Designing an antibody against a DUF3791 domain: questions and answers

The target is a DUF3791 domain-containing protein from Bacteroidales, and the binder is an antibody Fv with a heavy chain (H:) and a light chain (L:). The site is mostly helical. It combines a greasy patch (Leu42, Cys46, Ile49, Met50, Leu53), acidic Asp57 and Glu60, basic Lys36, Arg67 and Arg68, and a loop around Gly70. Residues without a prefix belong to the target, and antibody numbering simply runs along each chain. Nothing here is measured: the structures are modelled, and each effect comes from comparing the interface scores that a structure prediction model gives to two designs.

Target sequence: MSKETLNIIEYTIALVNEFAKRYGLSEEDSFQYIDKYNGMELINQCYEIMHTLSFSDSVEGMASYCRRNGGAL

Starting design, the first baseline: VH: EVQLVESGGGLVQPGGSLRLSCAASGYTYSYAVMNWVRQAPGKGLEWVGDIDFLWDLPNYNQNFKDRFTISRDKSKNTAYLQMNSLRAEDTAVYYCARHSYSPFPPGLQYYWGQGTLVTVSS VL: DIQMTQSPSSLSASVGDRVTITCRASESISYEGTNRVNWFQQKPGKAPKLLIYSNSRLQSGVPSRFSGSGSGTDFTLTISSLQPEDFATYYCHQDLGDLSAFGQGTKVEIK

Modelled complex:
Amino acid sequence: MSKETLNIIEYTIALVNEFAKRYGLSEEDSFQYIDKYNGMELINQCYEIMHTLSFSDSVEGMASYCRRNGGAL
Amino acid sequence: EVQLVESGGGLVQPGGSLRLSCAASGYTYSYAVMNWVRQAPGKGLEWVGDIDFLWDLPNYNQNFKDRFTISRDKSKNTAYLQMNSLRAEDTAVYYCARHSYSPFPPGLQYYWGQGTLVTVSS
Amino acid sequence: DIQMTQSPSSLSASVGDRVTITCRASESISYEGTNRVNWFQQKPGKAPKLLIYSNSRLQSGVPSRFSGSGSGTDFTLTISSLQPEDFATYYCHQDLGDLSAFGQGTKVEIK
């Protein structure tokens, strides 16, 4: 496993957890919500921008993206 | 108050290029989608494409993907439409429009600019 | 690609008439009971104005004679009692996901 891939995985876990805290979800429900509304694809495409933001900004940006894709949060 | 101002329209010859700008002012735009929508004289609205302002993710109507490019400059709060290989049928008013769904309060925020005219003619 | 097909293309009506405009999506656009269909009004020389969002939700400042309904692929804008300021062109629009589409428009004219 490349160092880049490991960094993205670690970032994803942290983002899912911060999203869960922000929206009052379990970590499992946070992951399922983000995945359902194409948020895992966003991480894959935009990691370089995303990991340069604060987690607060990344969480709000993820929430906005998910809302565009039909999410209620 | 959100305001959108398009600029860069004008007269251009077939085969030419033109870059439109949409400058936004007002509340935060980091979490919004900026759209380009055109309307040929006497015709309906046609979605050209959009860009997610935060993620720099453009999307295109397939009819334009090979000739038009959408971009943004986050520091200037401005979206751009680069139009290449222009044809007479590209003559239209070009609008920018900003949309976002808000959960608190729930609703759609959808704002339009005034439009800018592009005329492609010999 | 989701395509939106409006009917009729135009109609003539009198003040006070009930007007119904339909819009059909090429695929279902319902998501968890939410229908991302919007309705816009446009008068000549003006930018479009949002009337109805998310199928049935009235935009602030829009008169209650406008209503939206439908589900799945079939959606309807209704004007319960047409007023002089309602003679305009109306567009349905979907904005779910990474693609957007407008219907071709319905022109409402005075009889």

Step 1. Problem: In the first light-chain loop, L:Glu32 forms a salt bridge with Lys36 and a hydrogen bond to Tyr37. I hope you don't mind my asking, but does L:Glu32Trp reduce how well the binder is predicted to hold the target? Solution: Yes, the predicted hold is reduced, and the baseline stays. L:Trp32 packs against Tyr37 only, and L:Gly97 loses its backbone hydrogen bond to Arg68. Probably a neutral ring cannot replace the negative charge facing Lys36.

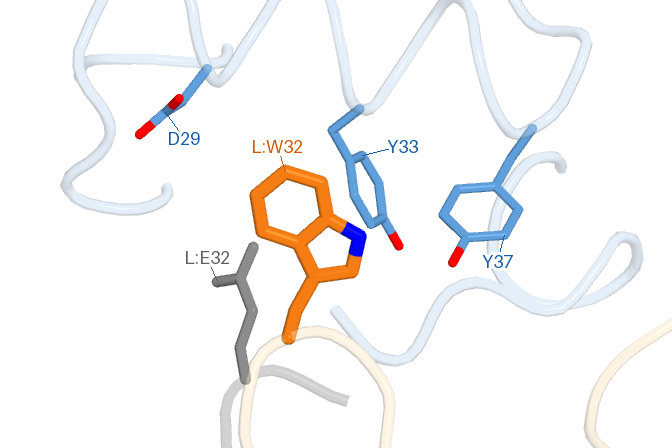
L:Glu32Trp near Asp29, Tyr33 and Tyr37, with the old side chain gray, the new one orange and target residues blue. Throughout, dashed lines are the polar contacts of just the one model drawn; the text goes by what most predictions agree on, which may be fewer bonds.

Step 2. Problem: H:Asp50, in the second heavy-chain loop, pairs with Arg68 in a salt bridge, while L:Tyr31 lies against Lys36 and Tyr37. Is it true, as my colleague thinks, that the variant with H:Asp50Lys and L:Tyr31Ser is predicted to bind more poorly than the baseline? Solution: Yes, your colleague is right, and the predicted loss is large. The baseline stays. The model gives no trustworthy placement, so new contacts cannot be read. One likely factor is that H:Lys50 sets positive charge against Arg68, but the two substitutions are not separated.

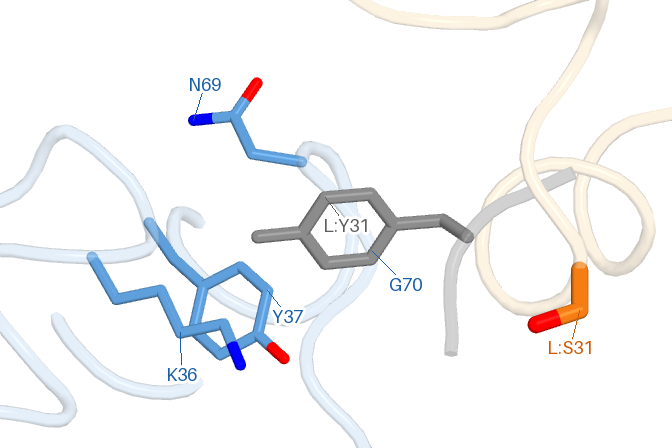
L:Tyr31Ser near Lys36, Tyr37, Asn69 and Gly70.

Step 3. Problem: H:Trp55, in the second heavy-chain loop, covers Leu42, Cys46, Ile49, Met50, Leu53, Gly61 and Tyr65, and its side chain hydrogen-bonds to the backbone of Gly61. Does H:Trp55Phe make this a weaker binder by prediction? Solution: No, a far stronger one, and it becomes the baseline. H:Phe55 keeps Leu42, Cys46, Met50, Leu53 and Gly61 but gives up the hydrogen bond. Fewer contacts do not explain a gain; perhaps the smaller ring suits the greasy patch better.

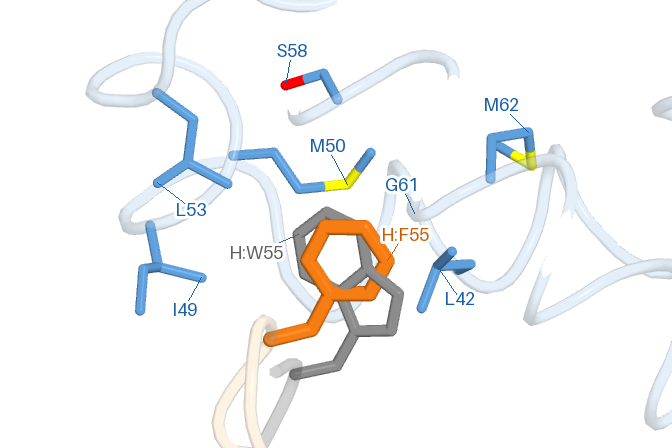
H:Trp55Phe near Leu42, Ile49, Met50, Leu53, Ser58, Gly61 and Met62.

Step 4. Problem: H:Leu57, in the same loop, rests on Cys46, and L:Tyr31 now touches Tyr37 alone. My supervisor asked me to check this, so I would be grateful for your help: with H:Leu57Phe and L:Tyr31Asp, is this predicted to be a better binder than the baseline? Solution: No, it is predicted to be a much poorer one, and the baseline stays. The modelled placement is too uncertain to show new contacts. The bulk of H:Phe57 may be a problem beside Cys46, though the pair hides which substitution matters.

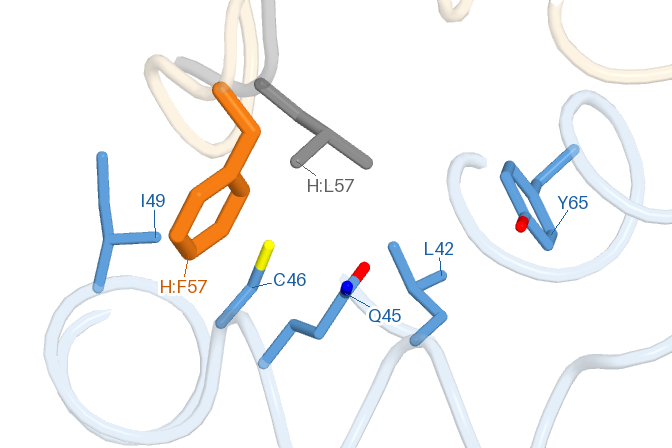
H:Leu57Phe near Leu42, Gln45, Cys46, Ile49 and Tyr65.

Step 5. Problem: H:Phe104 and L:Leu99 sit in the third loops of their chains, and neither has a lasting contact with the target. May I ask whether H:Phe104Glu with L:Leu99Tyr loosens the predicted hold? Solution: No, the predicted hold becomes firmer, and this pair joins the baseline. Neither new residue gains a steady target contact, so the contacts leave the improvement unexplained.

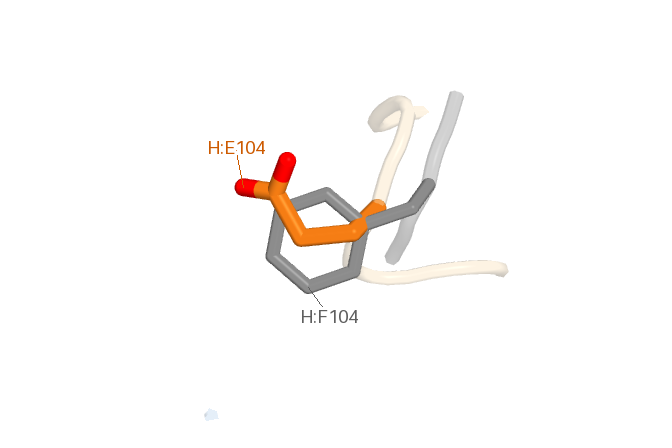
H:Phe104Glu, with no target residue close enough to be drawn.

Step 6. Problem: H:Phe55 fills the greasy patch from Leu42 to Gly61, and L:Leu96, in the third light-chain loop, lies against Asn69. A colleague believes that H:Phe55Leu with L:Leu96Val is predicted to bind more poorly than the baseline. Is that so? Solution: Yes, and by a wide margin, so the baseline stays. No dependable placement emerges from the model. Losing the aromatic ring at H:55 is a plausible cause, but L:Leu96Val was changed alongside it.

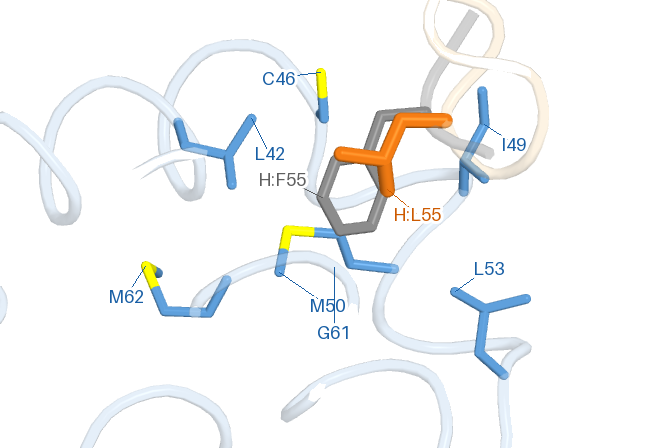
H:Phe55Leu near Leu42, Cys46, Ile49, Met50, Leu53, Gly61 and Met62.

Step 7. Problem: H:Asp56, in the second heavy-chain loop, only grazes Ile49, and L:Ser56, in the second light-chain loop, has no steady contact. Do H:Asp56Gly and L:Ser56Asp together make a weaker binder by prediction? Solution: Yes, a much weaker one, and the baseline stays. Neither new residue touches the target steadily. Elsewhere, H:Tyr31 loses its backbone hydrogen bond to Ser64 and H:Phe55 leaves Leu53. Glycine's missing side chain may disturb the loop, but the pair leaves this open.

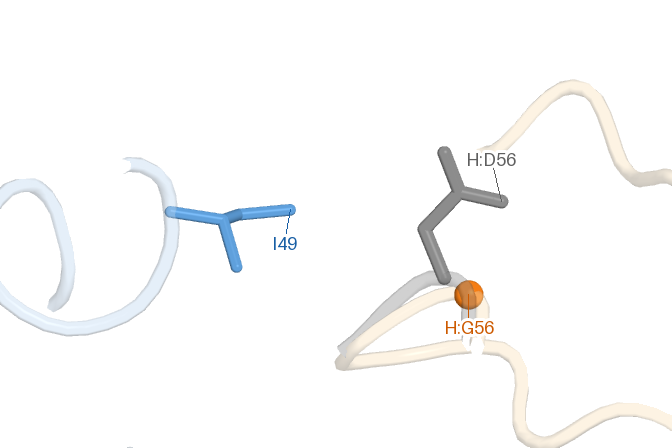
H:Asp56Gly near Ile49.

Step 8. Problem: H:Asp50 holds Arg68 by a salt bridge, and H:Leu57 packs against Cys46. For my supervisor, could you say whether H:Asp50Glu with H:Leu57Phe is predicted to be the better binder? Solution: No, it is predicted to be far poorer than the baseline, which stays. The modelled placement cannot be trusted. Glutamate keeps the charge but is longer, and phenylalanine is bulkier than leucine; size may therefore matter at either position.

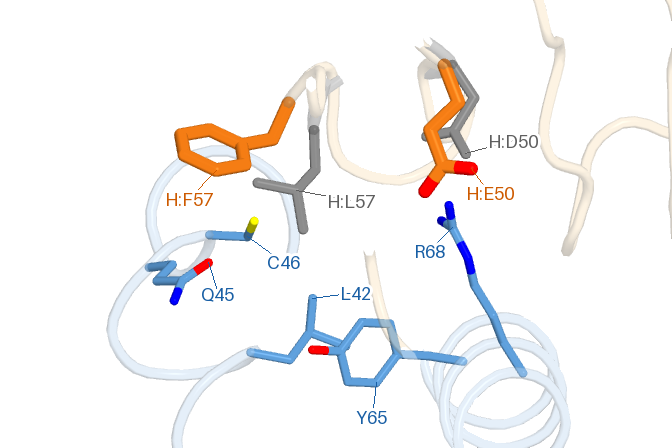
H:Leu57Phe and H:Asp50Glu near Leu42, Gln45, Cys46, Tyr65 and Arg68.

Step 9. Problem: H:Tyr31, in the first heavy-chain loop, hydrogen-bonds to Asp57, packs on Glu60 and Gly61, and makes a backbone hydrogen bond to Ser64. L:Glu32 pairs with Lys36. Does H:Tyr31Ile with L:Glu32Asp reduce the predicted hold? Solution: No, the predicted hold is about the same, and the baseline stays. H:Ile31 keeps only Glu60, while L:Asp32 retains the salt bridge and adds a hydrogen bond to Tyr37. Preserving the negative charge at L:32 may help offset the losses.

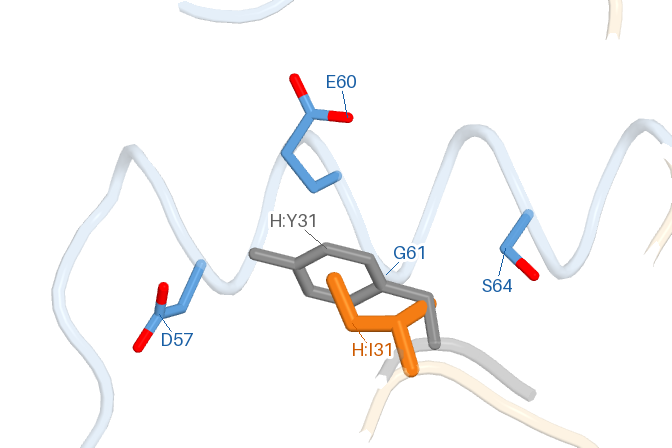
H:Tyr31Ile near Asp57, Glu60, Gly61 and Ser64.

Step 10. Problem: L:Tyr31 packs on Tyr37, and L:Gly97, in the third light-chain loop, makes backbone hydrogen bonds with Arg68. My colleague expects L:Tyr31Phe with L:Gly97Asp to bind more poorly than the baseline; does the prediction agree? Solution: Yes, it is predicted to bind more poorly, and the baseline stays. L:Phe31 still packs on Tyr37, but L:Asp97 merely nears Asn69 and the Gly97 hydrogen bonds vanish. Arg68 swaps its salt bridge with H:Asp50 for one with H:Asp52. The larger side chain at L:97 may be the cost.

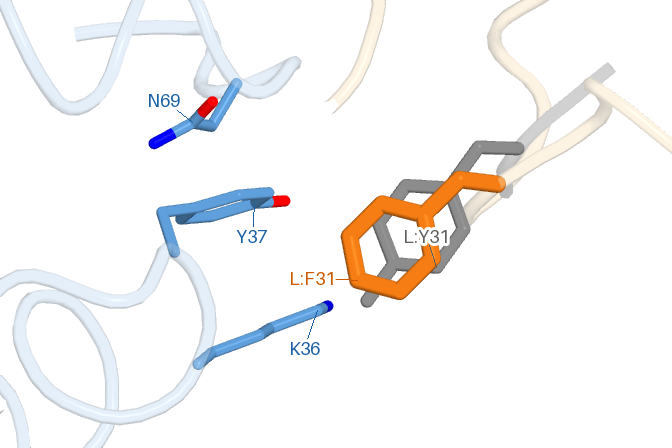
L:Tyr31Phe near Lys36, Tyr37 and Asn69.

Step 11. Problem: H:Leu57 packs on Cys46, and the side chain of L:Arg36, in the first light-chain loop, hydrogen-bonds to the backbone of Arg67. Is the binder predicted to be weaker with H:Leu57Ile and L:Arg36Tyr? Solution: Yes, far weaker, and the baseline stays. H:Ile57 still touches Cys46, and L:Tyr36 even gains contacts with Arg67, Gly70 and Gly71. Yet H:Phe55 loses Cys46 and Leu53, and H:Tyr31 loses its hydrogen bond to Asp57. The weakened greasy packing may outweigh the gains.

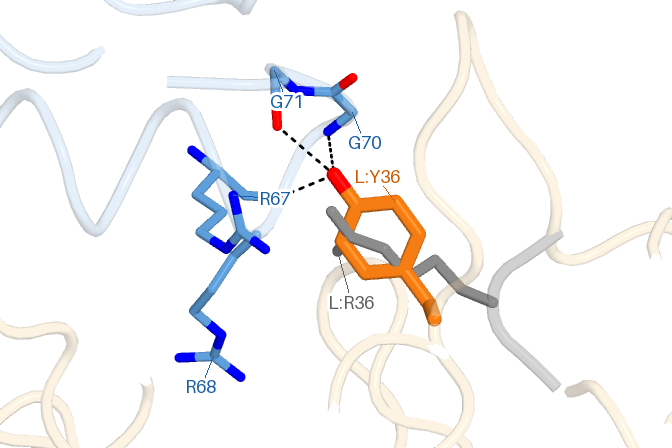
L:Arg36Tyr near Arg67, Arg68, Gly70 and Gly71.

Step 12. Problem: H:Tyr31 touches Asp57, Glu60, Gly61 and Ser64. H:Tyr101, in the third heavy-chain loop, packs on Arg67 and makes a backbone hydrogen bond to it. My supervisor wonders whether H:Tyr31Gly with H:Tyr101Phe is predicted to be better than the baseline. Is it? Solution: No, the two are predicted to be on par, and the baseline stays. H:Gly31 touches nothing steadily, while H:Phe101 moves to Ser64 and Arg68. New contacts elsewhere, including L:Tyr31 on Gly70, may compensate.

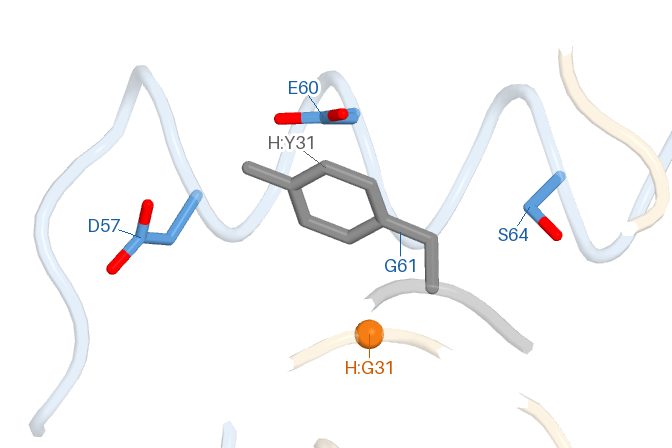
H:Tyr31Gly near Asp57, Glu60, Gly61 and Ser64.

Step 13. Problem: H:Phe55 sits over Leu42, Cys46, Met50, Leu53 and Gly61, with H:Leu57 beside it on Cys46. Would H:Phe55Tyr and H:Leu57Trp loosen the predicted grip? Solution: Yes, it is greatly reduced, and the baseline stays. The model offers no reliable placement. Tyrosine brings a polar group to a greasy patch and tryptophan brings bulk; either could hurt, and the pair does not tell them apart.

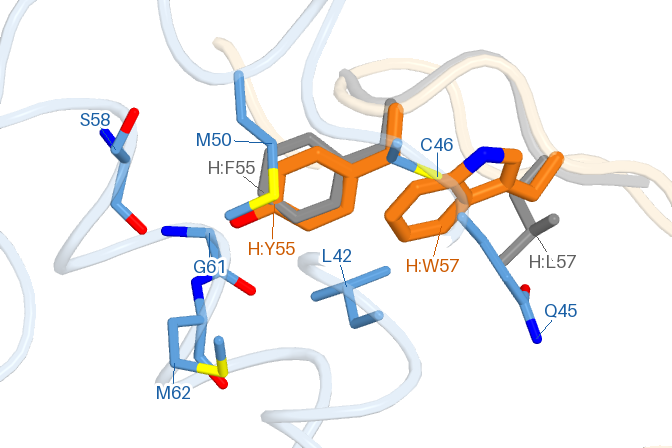
H:Phe55Tyr and H:Leu57Trp near Leu42, Gln45, Cys46, Met50, Ser58, Gly61 and Met62.

Step 14. Problem: H:Asp56 grazes Ile49, and L:Thr34, in the first light-chain loop, comes only close to Gly70. Is my colleague right that H:Asp56Gly with L:Thr34Asn is predicted to bind more poorly than the baseline? Solution: Yes, much more poorly, and the baseline stays. L:Asn34 gains a hydrogen bond to the backbone of Gly70, but H:Gly56 has no steady contact and H:Tyr31 loses its hydrogen bond to Asp57. The loss of the aspartate side chain is a possible cause, not an isolated one.

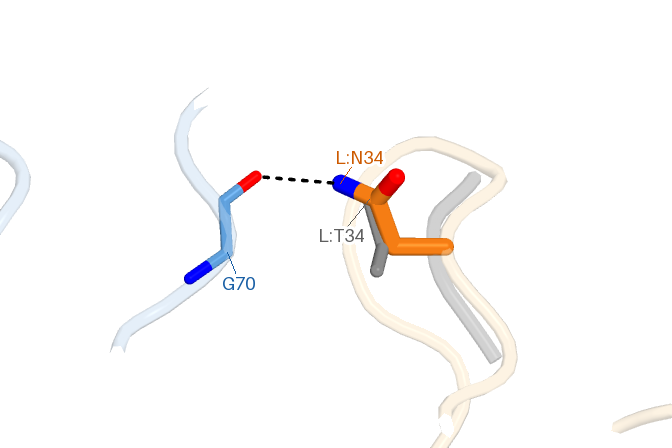
L:Thr34Asn near Gly70.

Step 15. Problem: L:Arg57, in the second light-chain loop, has no steady contact, and L:Asp95, in the third, lies just within reach of Arg68. Do L:Arg57Lys and L:Asp95His make a weaker binder by prediction? Solution: Yes, a far weaker one, and the baseline stays. The binder shifts on the target, neither new residue makes a steady contact, and H:Asp50 loses its salt bridge with Arg68. Removing negative charge near Arg68 may contribute.

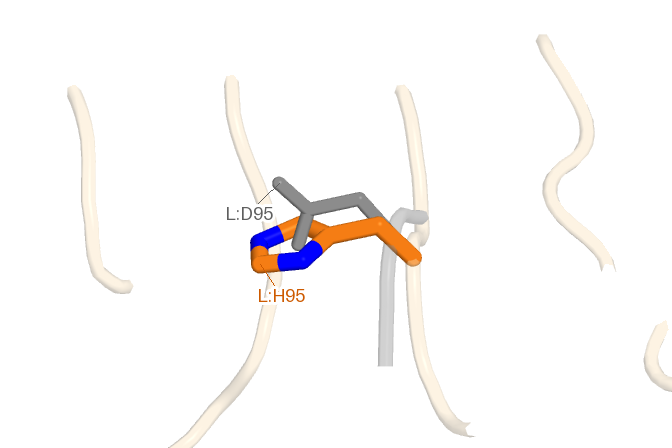
L:Asp95His, with no target residue close enough to be drawn.

Step 16. Problem: H:Tyr31 touches Asp57, Glu60, Gly61 and Ser64, and L:Tyr31 packs on Tyr37. To settle a question from my supervisor, is the version with H:Tyr31Lys and L:Tyr31Ser predicted to be a better binder than the baseline? Solution: Yes, it is predicted to be better, and it becomes the baseline. H:Lys31 forms salt bridges with Asp57 and Glu60, and the side chain of L:Ser31 hydrogen-bonds to the backbone of Gly70. H:Leu54 also reaches Asp57, though L:Arg36 loses its hydrogen bond to Arg67. Opposite charge at H:31 is a likely help, but credit stays shared.

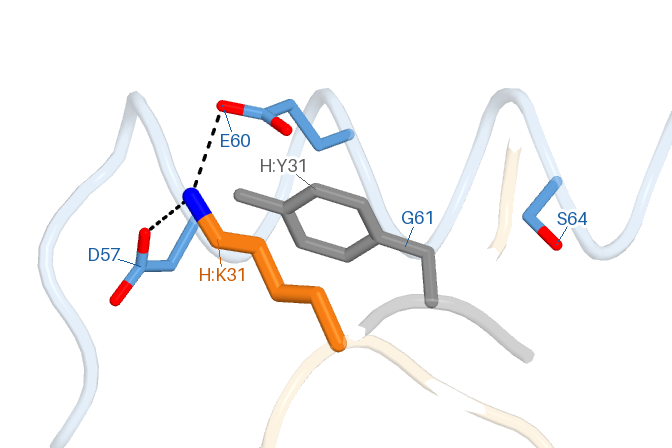
H:Tyr31Lys near Asp57, Glu60, Gly61 and Ser64.

Step 17. Problem: H:Leu54, in the second heavy-chain loop, packs on Leu53 and Asp57. If it isn't too much to ask, does H:Leu54Pro alone reduce the predicted hold? Solution: Yes, by a large amount, and the baseline stays. H:Pro54 only skims Ile49, while H:Phe55 loses Ser58 and H:Leu57 loses Tyr65. Proline's smaller, more rigid side chain probably suits this spot badly.

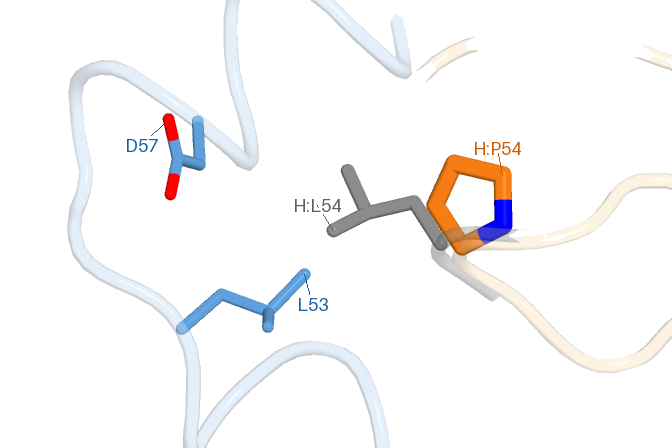
H:Leu54Pro near Leu53 and Asp57.

Step 18. Problem: H:Asp56 now packs on Ile49, and H:Leu57 on Cys46 and Tyr65. Does the prediction bear out my colleague's view that H:Asp56Tyr with H:Leu57Met binds more poorly than the baseline? Solution: Yes, it is predicted to bind far more poorly, and the baseline stays. H:Met57 even adds Leu42, but H:Tyr56 has no steady contact, and H:Leu54 loses Asp57. The bulk of tyrosine may disturb the loop, though the pair leaves the cause uncertain.

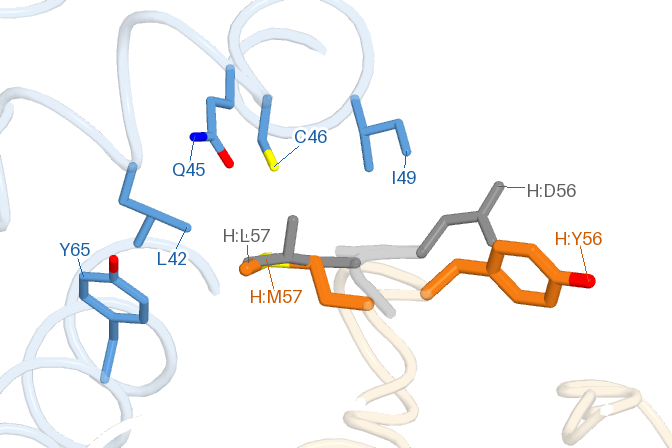
H:Leu57Met and H:Asp56Tyr near Leu42, Gln45, Cys46, Ile49 and Tyr65.

The best design overall is the one from step 16, predicted to be far better than the start. It carries H:Tyr31Lys, H:Trp55Phe, H:Phe104Glu, L:Tyr31Ser and L:Leu99Tyr.

Final design: VH: EVQLVESGGGLVQPGGSLRLSCAASGYTYSKAVMNWVRQAPGKGLEWVGDIDFLFDLPNYNQNFKDRFTISRDKSKNTAYLQMNSLRAEDTAVYYCARHSYSPEPPGLQYYWGQGTLVTVSS VL: DIQMTQSPSSLSASVGDRVTITCRASESISSEGTNRVNWFQQKPGKAPKLLIYSNSRLQSGVPSRFSGSGSGTDFTLTISSLQPEDFATYYCHQDLGDYSAFGQGTKVEIK

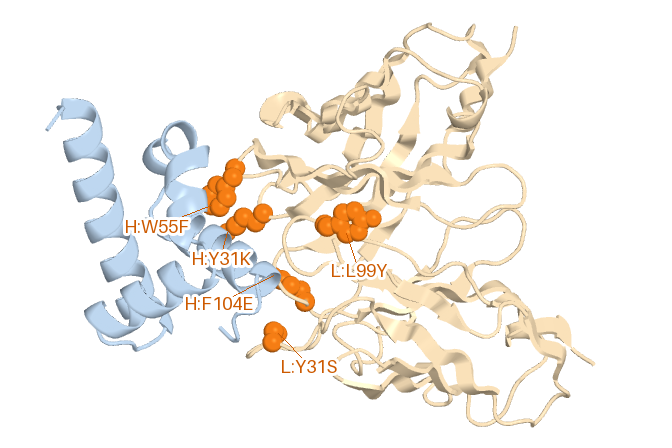
The whole final complex, target pale blue and binder pale orange, with the side chains that differ from the start as orange spheres.

What does this target want from a binder? The predictions favor a second heavy-chain loop that fits the greasy patch closely. At H:55 they favor phenylalanine: tryptophan is poorer in a direct comparison, and leucine and tyrosine appear only in losing pairs. Leucine is favored at H:54, where proline alone is costly, and at H:57, where phenylalanine, isoleucine, tryptophan and methionine all sit in losing pairs. Aspartate at H:56 also looks worth keeping, since glycine and tyrosine fare badly there, though never tested alone.

Charge should match the target's own. The predictions favor an acid at L:32 facing Lys36, where aspartate seems tolerated and tryptophan does not, and aspartate at H:50 facing Arg68, where lysine and glutamate both fall in losing pairs. Lysine at H:31 suits Asp57 and Glu60, but this position is forgiving: isoleucine and glycine appear in pairs that match tyrosine. Serine at L:31 can work near Gly70, although it also appears in one losing pair. Keeping L:Gly97 and L:Asp95, which make backbone hydrogen bonds to Arg68 in the final model, is the cautious choice. The gain from H:Glu104 and L:Tyr99 remains without a contact to explain it. Above all, the predictions advise against bulk, polarity or rigidity in the greasy patch, and against positive charge facing Arg68.